Interviewer: Which surface of the target does this nanobody cover?

Designer: It covers several strands, their adjoining loops and a helical face of the HicB-like antitoxin of toxin-antitoxin system domain-containing protein from Bacillota. All structures and binding effects here come from computation, not measurement.

Interviewer: The target sequence is: MKKDCYVYPAIFTYEDDGISVEFPDLPGCLTCADTTEEAIKMAKEALGLHLYGIEEENETLPVASNIRDLSLEKNQIPILIDIEF

The starting nanobody is: EVQLLESGGGEVQPGGSLRLSCAASGFTLSDYYMSWYRQAPGKQREWVSTIISKGSTSYAESVKGRFTISRDNAKNTLYLQMSSLRAEDTAVYYCAKSEDDRRYAFSIRTAKDYWGQGTLVTVKP

Predicted complex (target, then binder):
């Protein structure tokens, strides 16, 4: 199975009231949580919903950015999020 | 009773700025993901921007760097600050409230929203 695994970088932003997650390659794919472990779980769910929606619309999936090319603020951490179908 | 009242639309010259407001009542705005959409004449509605309950934001590529979504929780009001306006930004702008609980992951590709009545923005040629 060669095309059922997808990996995209997510940017985790740490604030006093929680963690926000966005995907630089996937505008409109977002989540938030109170712990990093919860945020990773929710990021996988958001990614799955978003990629499903792109494929249902018969659009080409965006090419994932290289994590090294991301512009990050001091309170941000990049994490690779993977899903398999 | 849920209400979304958009305002701040009008005519503006290219390169100009406007700030749209959406006064919300009947619910606490910060408990939901809130979005702006727009619809130009003869076109389908287009997603513009979303802010989720913890304040994270996302933008359509066509407006990134020119538009800023924000909210004032004390006033229960959503804003869209628009700058560097172009003719292609001419549209009716709609405030939208998530129908479902925002504690879950958001994707604009699967979102279901409740809409306001809209405010017209016209960028003069």
């Amino acid at each position: 199975m060669k095309k059922d695994c997808y990996v995209y970088p997510a940017i985790f932003t740490y604030e006093d009231d929680g963690i926000s997650v966005e995907f630089p390659d996937l505008p409109g794919c977002l989540t938030c949580a109170d712990t990093t472990e919860e945020a990773i779980k929710m990021a996988k769910e958001a990614l799955g919903l978003h990629l499903y929606g792109i494929e249902e619309e018969n659009e080409t999936l965006p090419v994932a950015s290289n994590i090294r090319d991301l512009s990050l603020e001091k309170n941000q951490i990049p994490i690779l999020i993977d899903i398999e179908f | 009773e849920v209400q979304l009242l958009e305002s701040g639309g009008g005519e503006v010259q290219p390169g100009g700025s406007l700030r749209l407001s959406c006064a919300a009542s009947g619910f606490t705005l910060s408990d939901y993901y809130m979005s702006w959409y727009r619809q130009a004449p003869g076109k389908q509605r287009e997603w513009v921007s979303t802010i989720i309950s913890k304040g994270s934001t996302s933008y359509a590529e066509s407006v990134k760097g020119r538009f800023t979504i924000s909210r004032d929780n004390a006033k229960n009001t959503l804003y869209l600050q628009m700058s560097s306006l172009r003719a292609e930004d001419t549209a009716v702008y709609y405030c939208a409230k998530s129908e479902d609980d925002r504690r879950y992951a958001f994707s604009i590709r699967t979102a279901k929203d409740y809409w306001g009545q809209g405010t017209l923005v016209t960028v003069k040629p």

Numbering is sequential along each chain, without an antibody scheme. Each mutant is made from the best design so far, the template. Does F106D gain or lose affinity?

Designer: It loses predicted affinity. Phe106 in CDR3 rests against target Gly28 and Leu30 and pairs with the Leu30 backbone. Aspartate gives up those contacts to hydrogen-bond with target His50, apparently a poor exchange.

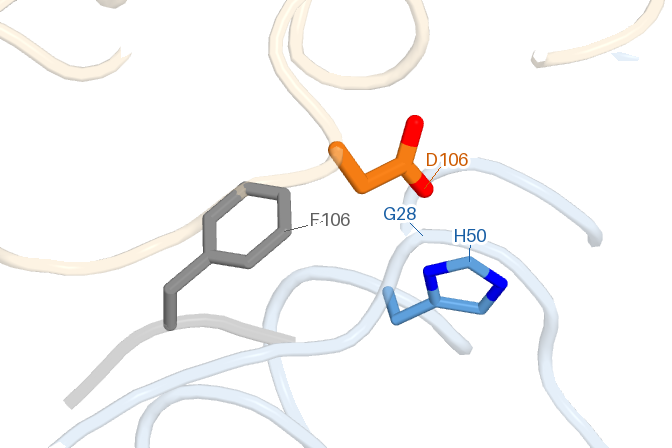
F106D near target Gly28 and His50, with the old binder overlaid on the new pose, the old side chain gray, the new orange and target residues blue. The close-ups each come from a single predicted structure, whose polar contacts are dashed; a bond that most other predictions lack is treated as absent in the text.

Interviewer: Which binds more strongly, R103V or the template?

Designer: They look equivalent in the predictions. Arg103 in CDR3 only grazes target Met42, and valine finds no lasting contact, so little changes.

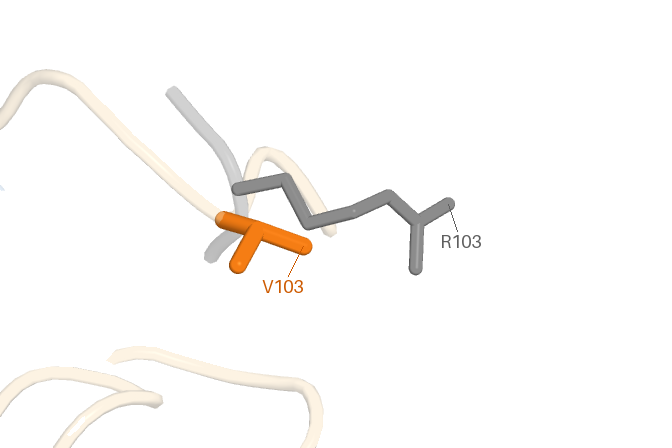
R103V, with no target residue close enough to draw.

Interviewer: Does I108R compromise binding?

Designer: Yes, predicted binding suffers. Ile108 in CDR3 lies against target Gly28, their backbones hydrogen-bonded. Arginine instead forms salt bridges with target Glu57 and Glu59, and the pose shifts. The new charge pairs seem not to repay the lost fit.

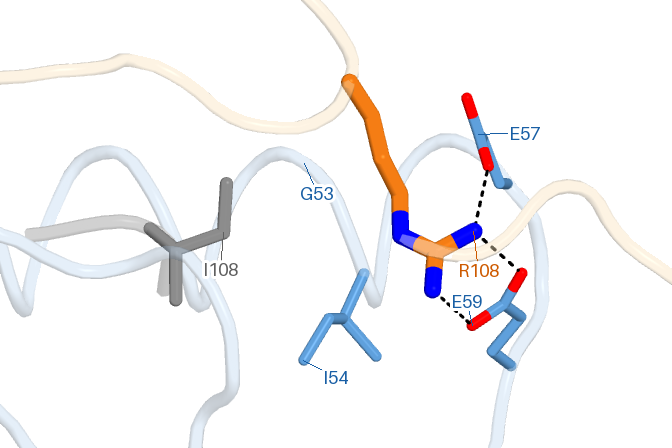
I108R near target Glu57 and Glu59, with the old binder overlaid on the new pose.

Interviewer: Does S56V raise or lower affinity?

Designer: Neither; computed affinity is conserved. Ser56 in CDR2 skims target Ser20. Valine settles against Ser20 and Leu30, but binder Ile52 loses target Cys32, perhaps cancelling the benefit.

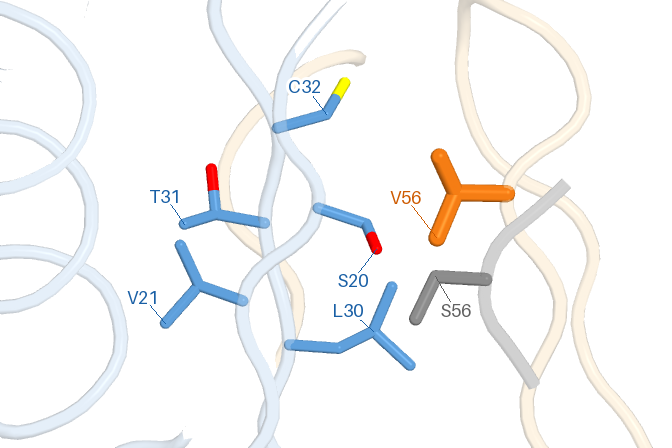
S56V beside target Ser20, Leu30 and Cys32.

Interviewer: How does F106L rank against the template?

Designer: The template is predicted to bind more strongly. Leucine keeps the backbone bond and packing with target Leu30 but misses Gly28. Being hydrophobic seems insufficient here without the ring's broader reach.

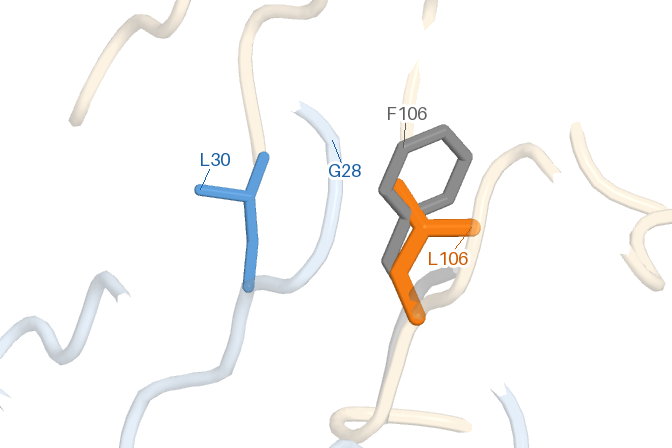
F106L beside target Gly28 and Leu30.

Interviewer: Tell me if S107D compromises binding.

Designer: It is predicted to. Ser107 in CDR3 nestles against Leu49 and His50 on the target helix and hydrogen-bonds to His50. The mutant cannot be placed reliably on the target, so its contacts offer no explanation.

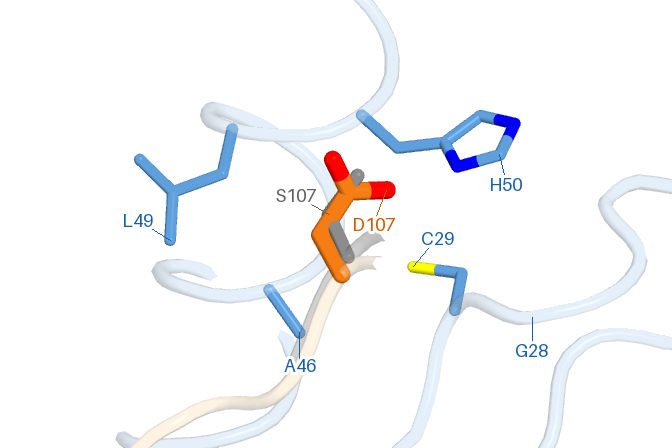
S107D near target Ala46, Leu49 and His50.

Interviewer: Is affinity gained or lost with S107N?

Designer: Lost, in the predictions. Asparagine keeps target Leu49 but drops the His50 hydrogen bond, and binder Ile108 loses its backbone bond to target Gly28. The larger polar group probably cannot reproduce serine's geometry.

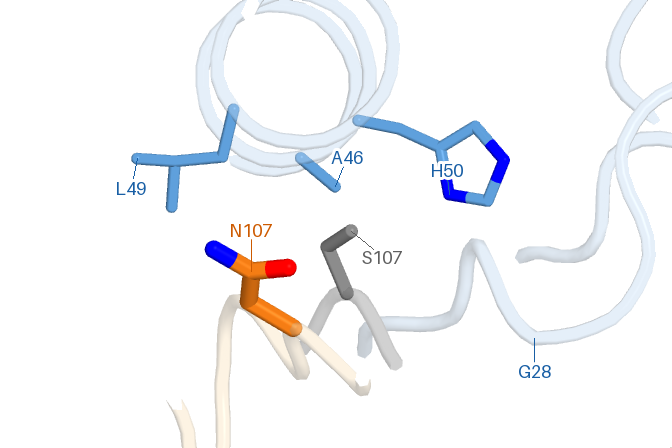
S107N near target Gly28, Leu49 and His50.

Interviewer: Rank R103D against the template.

Designer: The mutant is predicted to be far stronger and becomes the template. Asp103 trades a faint contact with target Met42 for a place near target Asp34, where like charges should repel. The gain may be indirect: binder Tyr33 now touches target Cys32 and hydrogen-bonds to its backbone, while binder Lys54 meets target Ala33.

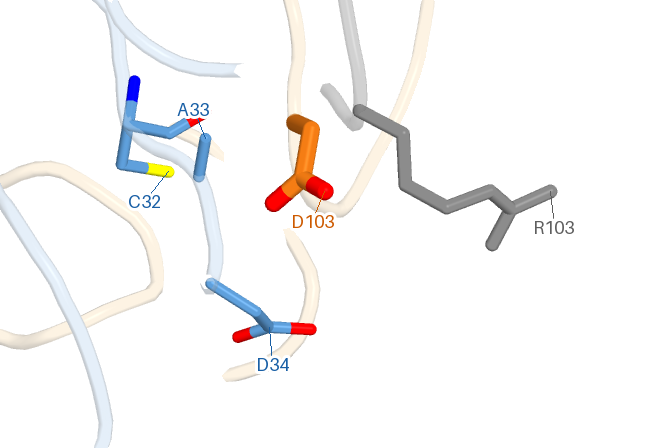
R103D beside target Cys32, Ala33 and Asp34.

Interviewer: Does A105V impair binding?

Designer: Yes, modelled binding weakens. Ala105 in CDR3 fits against Glu45 and Ala46 on the target helix. Valine keeps only Ala46, and binder Tyr33 loses its hold on target Thr31 and Cys32. The branched side chain may be too bulky here.

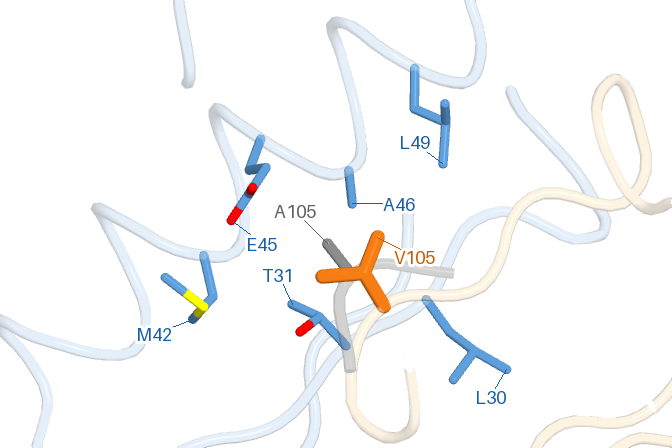
A105V near target Thr31, Glu45 and Ala46.

Interviewer: Does D103G gain or lose affinity?

Designer: It loses a great deal of predicted affinity. Glycine removes the like-charge pairing and just brushes target Met42, but binder Tyr33 loses its bond to target Cys32, and binder Lys54 leaves target Ala33. Both contacts arrive with Asp103, which supports an indirect role for this position.

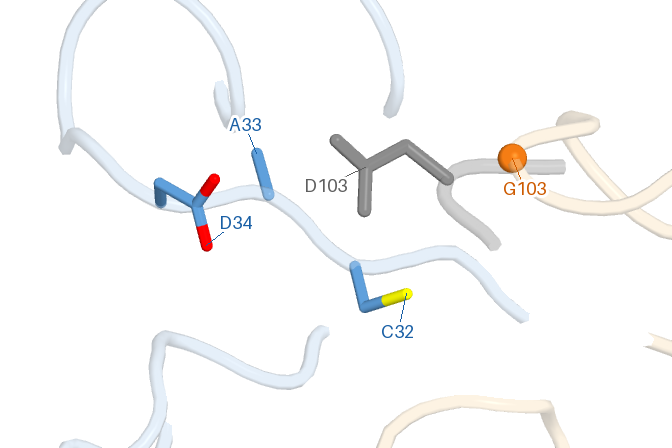
D103G beside target Cys32, Ala33 and Asp34.

Interviewer: Which is stronger, I52M or the template?

Designer: The mutant appears stronger in the predictions and is carried forward. Ile52 in CDR2 touches Ser20, Leu30 and Cys32 on the target strands. Methionine keeps these and adds Thr31, suggesting that its longer, flexible chain follows the surface better.

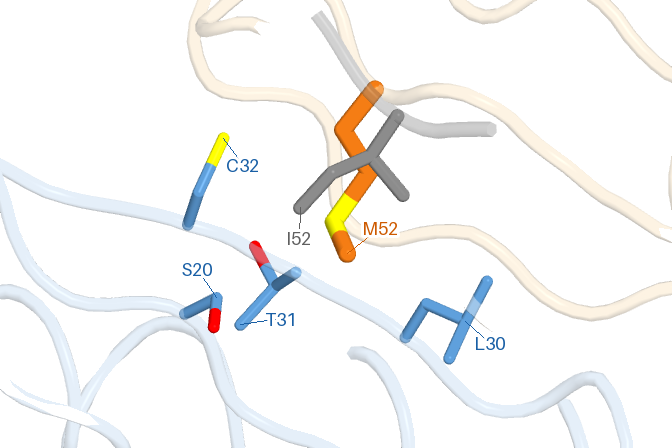
I52M against target Ser20, Leu30, Thr31 and Cys32.

Interviewer: Is binding compromised by K112L?

Designer: No, predicted binding is intact. Neither side chain at this CDR3 position engages the target consistently. The template keeps lysine.

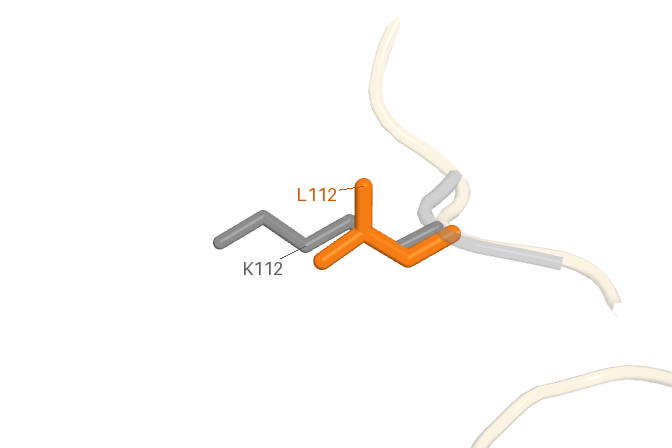
K112L, with no target residue near enough to show.

Interviewer: Does D103I raise or lower affinity?

Designer: Neither; modelled affinity holds, and aspartate stays. Asp103 now sits near the like charges of target Asp34 and Glu38, whereas isoleucine leans on target Ala33, Glu38 and Met42. A negative charge therefore seems unnecessary in this template, with packing perhaps serving equally well.

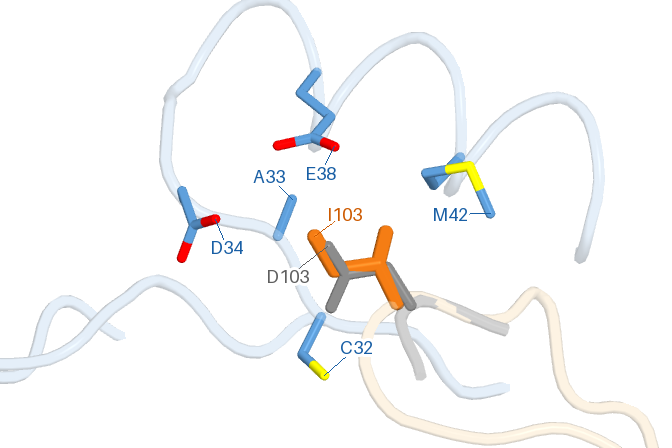
D103I near target Ala33, Asp34, Glu38 and Met42.

Interviewer: How does Y104R compare with the template?

Designer: Their predicted strengths look equivalent, so tyrosine stays. This CDR3 residue hydrogen-bonds to target Thr31 through its own backbone, which arginine also does.

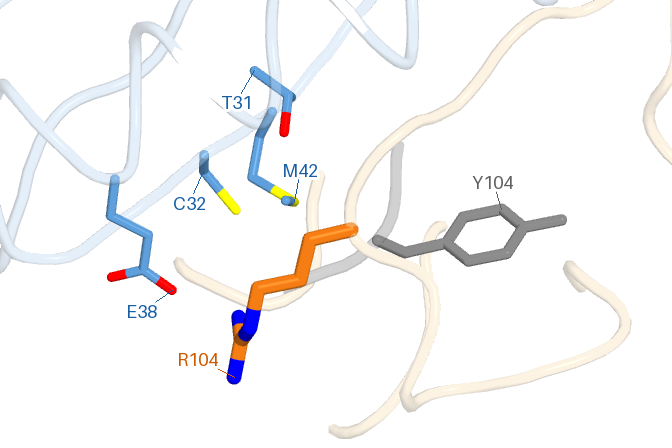
Y104R near target Thr31, Glu38 and Met42.

Interviewer: Does S107G compromise binding?

Designer: Yes, severely, by prediction. Without the serine side chain, the hydrogen bond to target His50 and the packing against Leu49 disappear. Farther away, binder Tyr33 releases target Cys32 and binder Lys54 loses its salt bridge to target Asp34, suggesting that serine helps seat the wider interface.

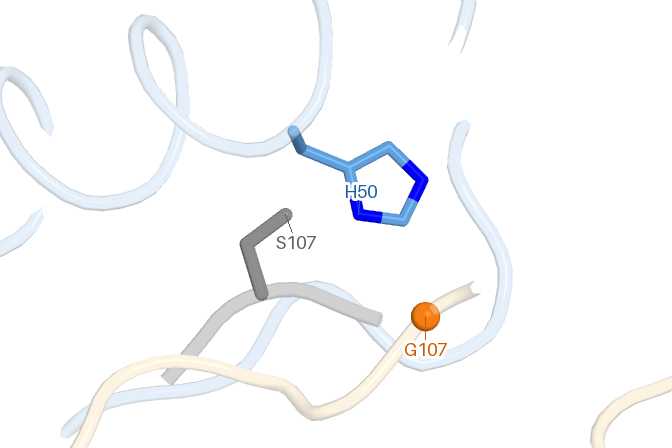
S107G near target His50, with the old binder overlaid on the new pose.

Interviewer: Is affinity gained or lost with Y33D?

Designer: Computed affinity falls sharply. Tyr33 in CDR1 covers target Thr31 and Cys32 and bonds to the Cys32 backbone. Aspartate holds no stable contact, probably because it lacks the ring's reach and surface.

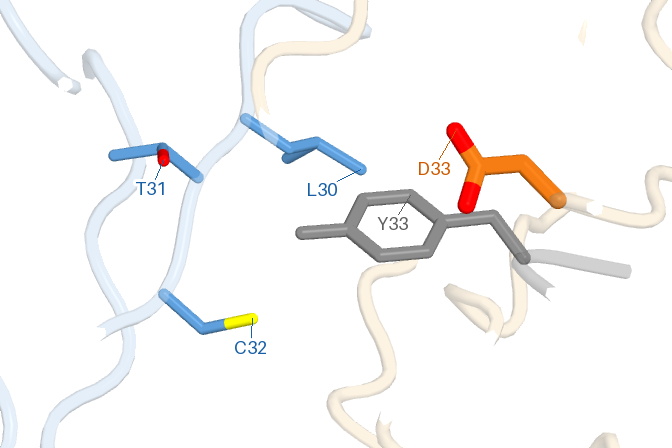
Y33D near target Leu30, Thr31 and Cys32.

Interviewer: Rank Y104A against the template.

Designer: They are predicted to bind about equally, and the template is unchanged. Alanine preserves the backbone bond to target Thr31, so this tyrosine's ring appears dispensable.

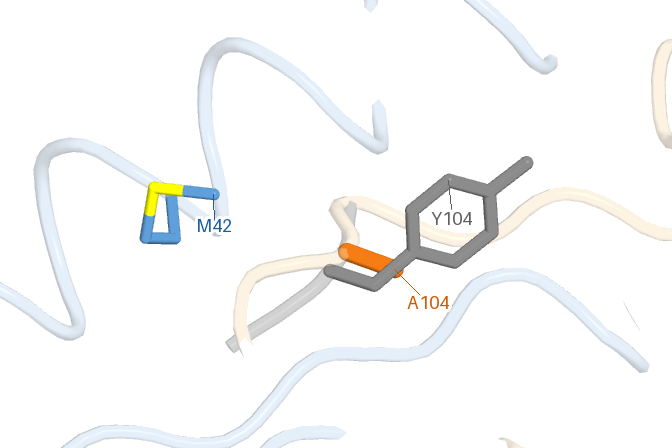
Y104A near target Met42.

Interviewer: Tell me if S107M impairs binding.

Designer: Yes, predicted binding is much weaker. Methionine loses target His50 and scarcely meets Leu49, while binder Tyr104 loses its bond to target Thr31. Taken with glycine, aspartate and asparagine, this suggests a site that needs both small size and a well-placed hydroxyl.

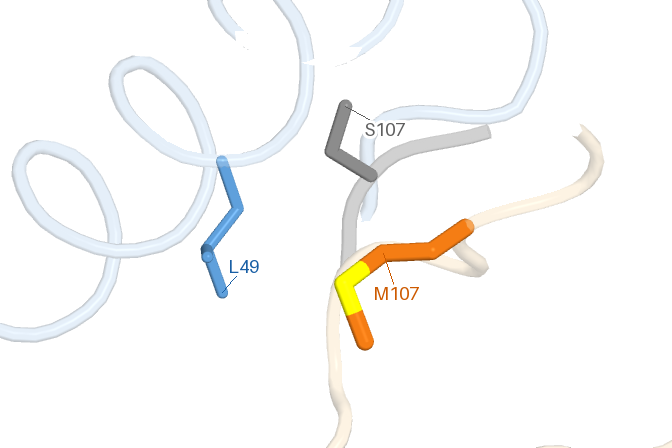
S107M near target Leu49, with the old binder overlaid on the new pose.

Interviewer: Does T110V gain or lose affinity?

Designer: It gains predicted affinity and becomes the template. Thr110 in CDR3 only skirts target Leu49, Tyr52 and Gly53. Valine replaces its hydroxyl with a methyl and sits against Leu49, plausibly a better match for that nonpolar side chain. Binder Asp103 also picks up contact with target Cys32.

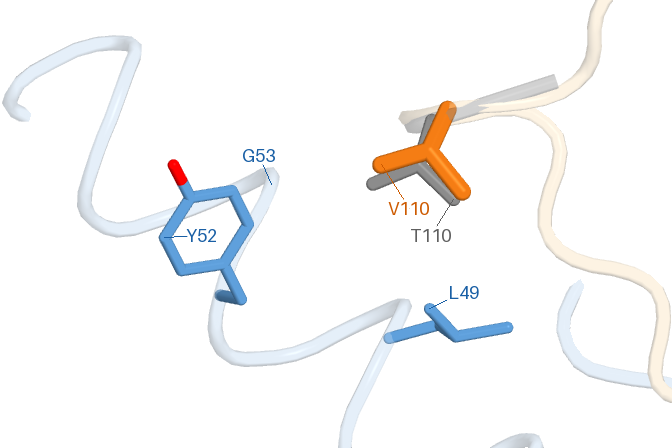
T110V beside target Leu49, Tyr52 and Gly53.

Interviewer: Which design ranks best overall?

Designer: The one carrying I52M+R103D+T110V. It is predicted to bind far better than the start, with a confidently modelled interface.

Its sequence is: EVQLLESGGGEVQPGGSLRLSCAASGFTLSDYYMSWYRQAPGKQREWVSTIMSKGSTSYAESVKGRFTISRDNAKNTLYLQMSSLRAEDTAVYYCAKSEDDRDYAFSIRVAKDYWGQGTLVTVKP

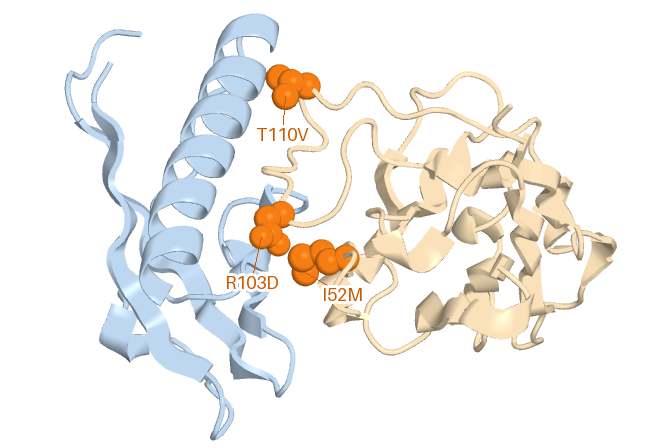
The whole final complex, target pale blue and binder pale orange, with the side chains of I52M+R103D+T110V as orange spheres.

Interviewer: What does this target want from a binder?

Designer: Along the target stretch from Gly28 to Cys32, the predictions favor broad packing combined with hydrogen bonds to the backbone. On the binder, that means tyrosine at 33, methionine at 52, phenylalanine at 106 and isoleucine at 108. Against the target helix they favor compact side chains: alanine at 105, serine at 107 for its bond to target His50, and nonpolar valine at 110 against target Leu49.

Binder Lys54 pairs with target Asp34, binder Arg109 with target Glu57 and Glu59, and framework Trp47 covers target Pro27 and Gly28, though no mutation tests their worth. At binder position 103, aspartate is strongly favored over arginine or glycine, yet isoleucine matches it, so charge alone is a poor guide. Positions 56, 104 and 112 tolerate the replacements tried.

The predictions argue against replacing the binder's Ser107, enlarging Ala105, removing the rings at 33 and 106, or giving up the backbone bond at 108 for extra salt bridges.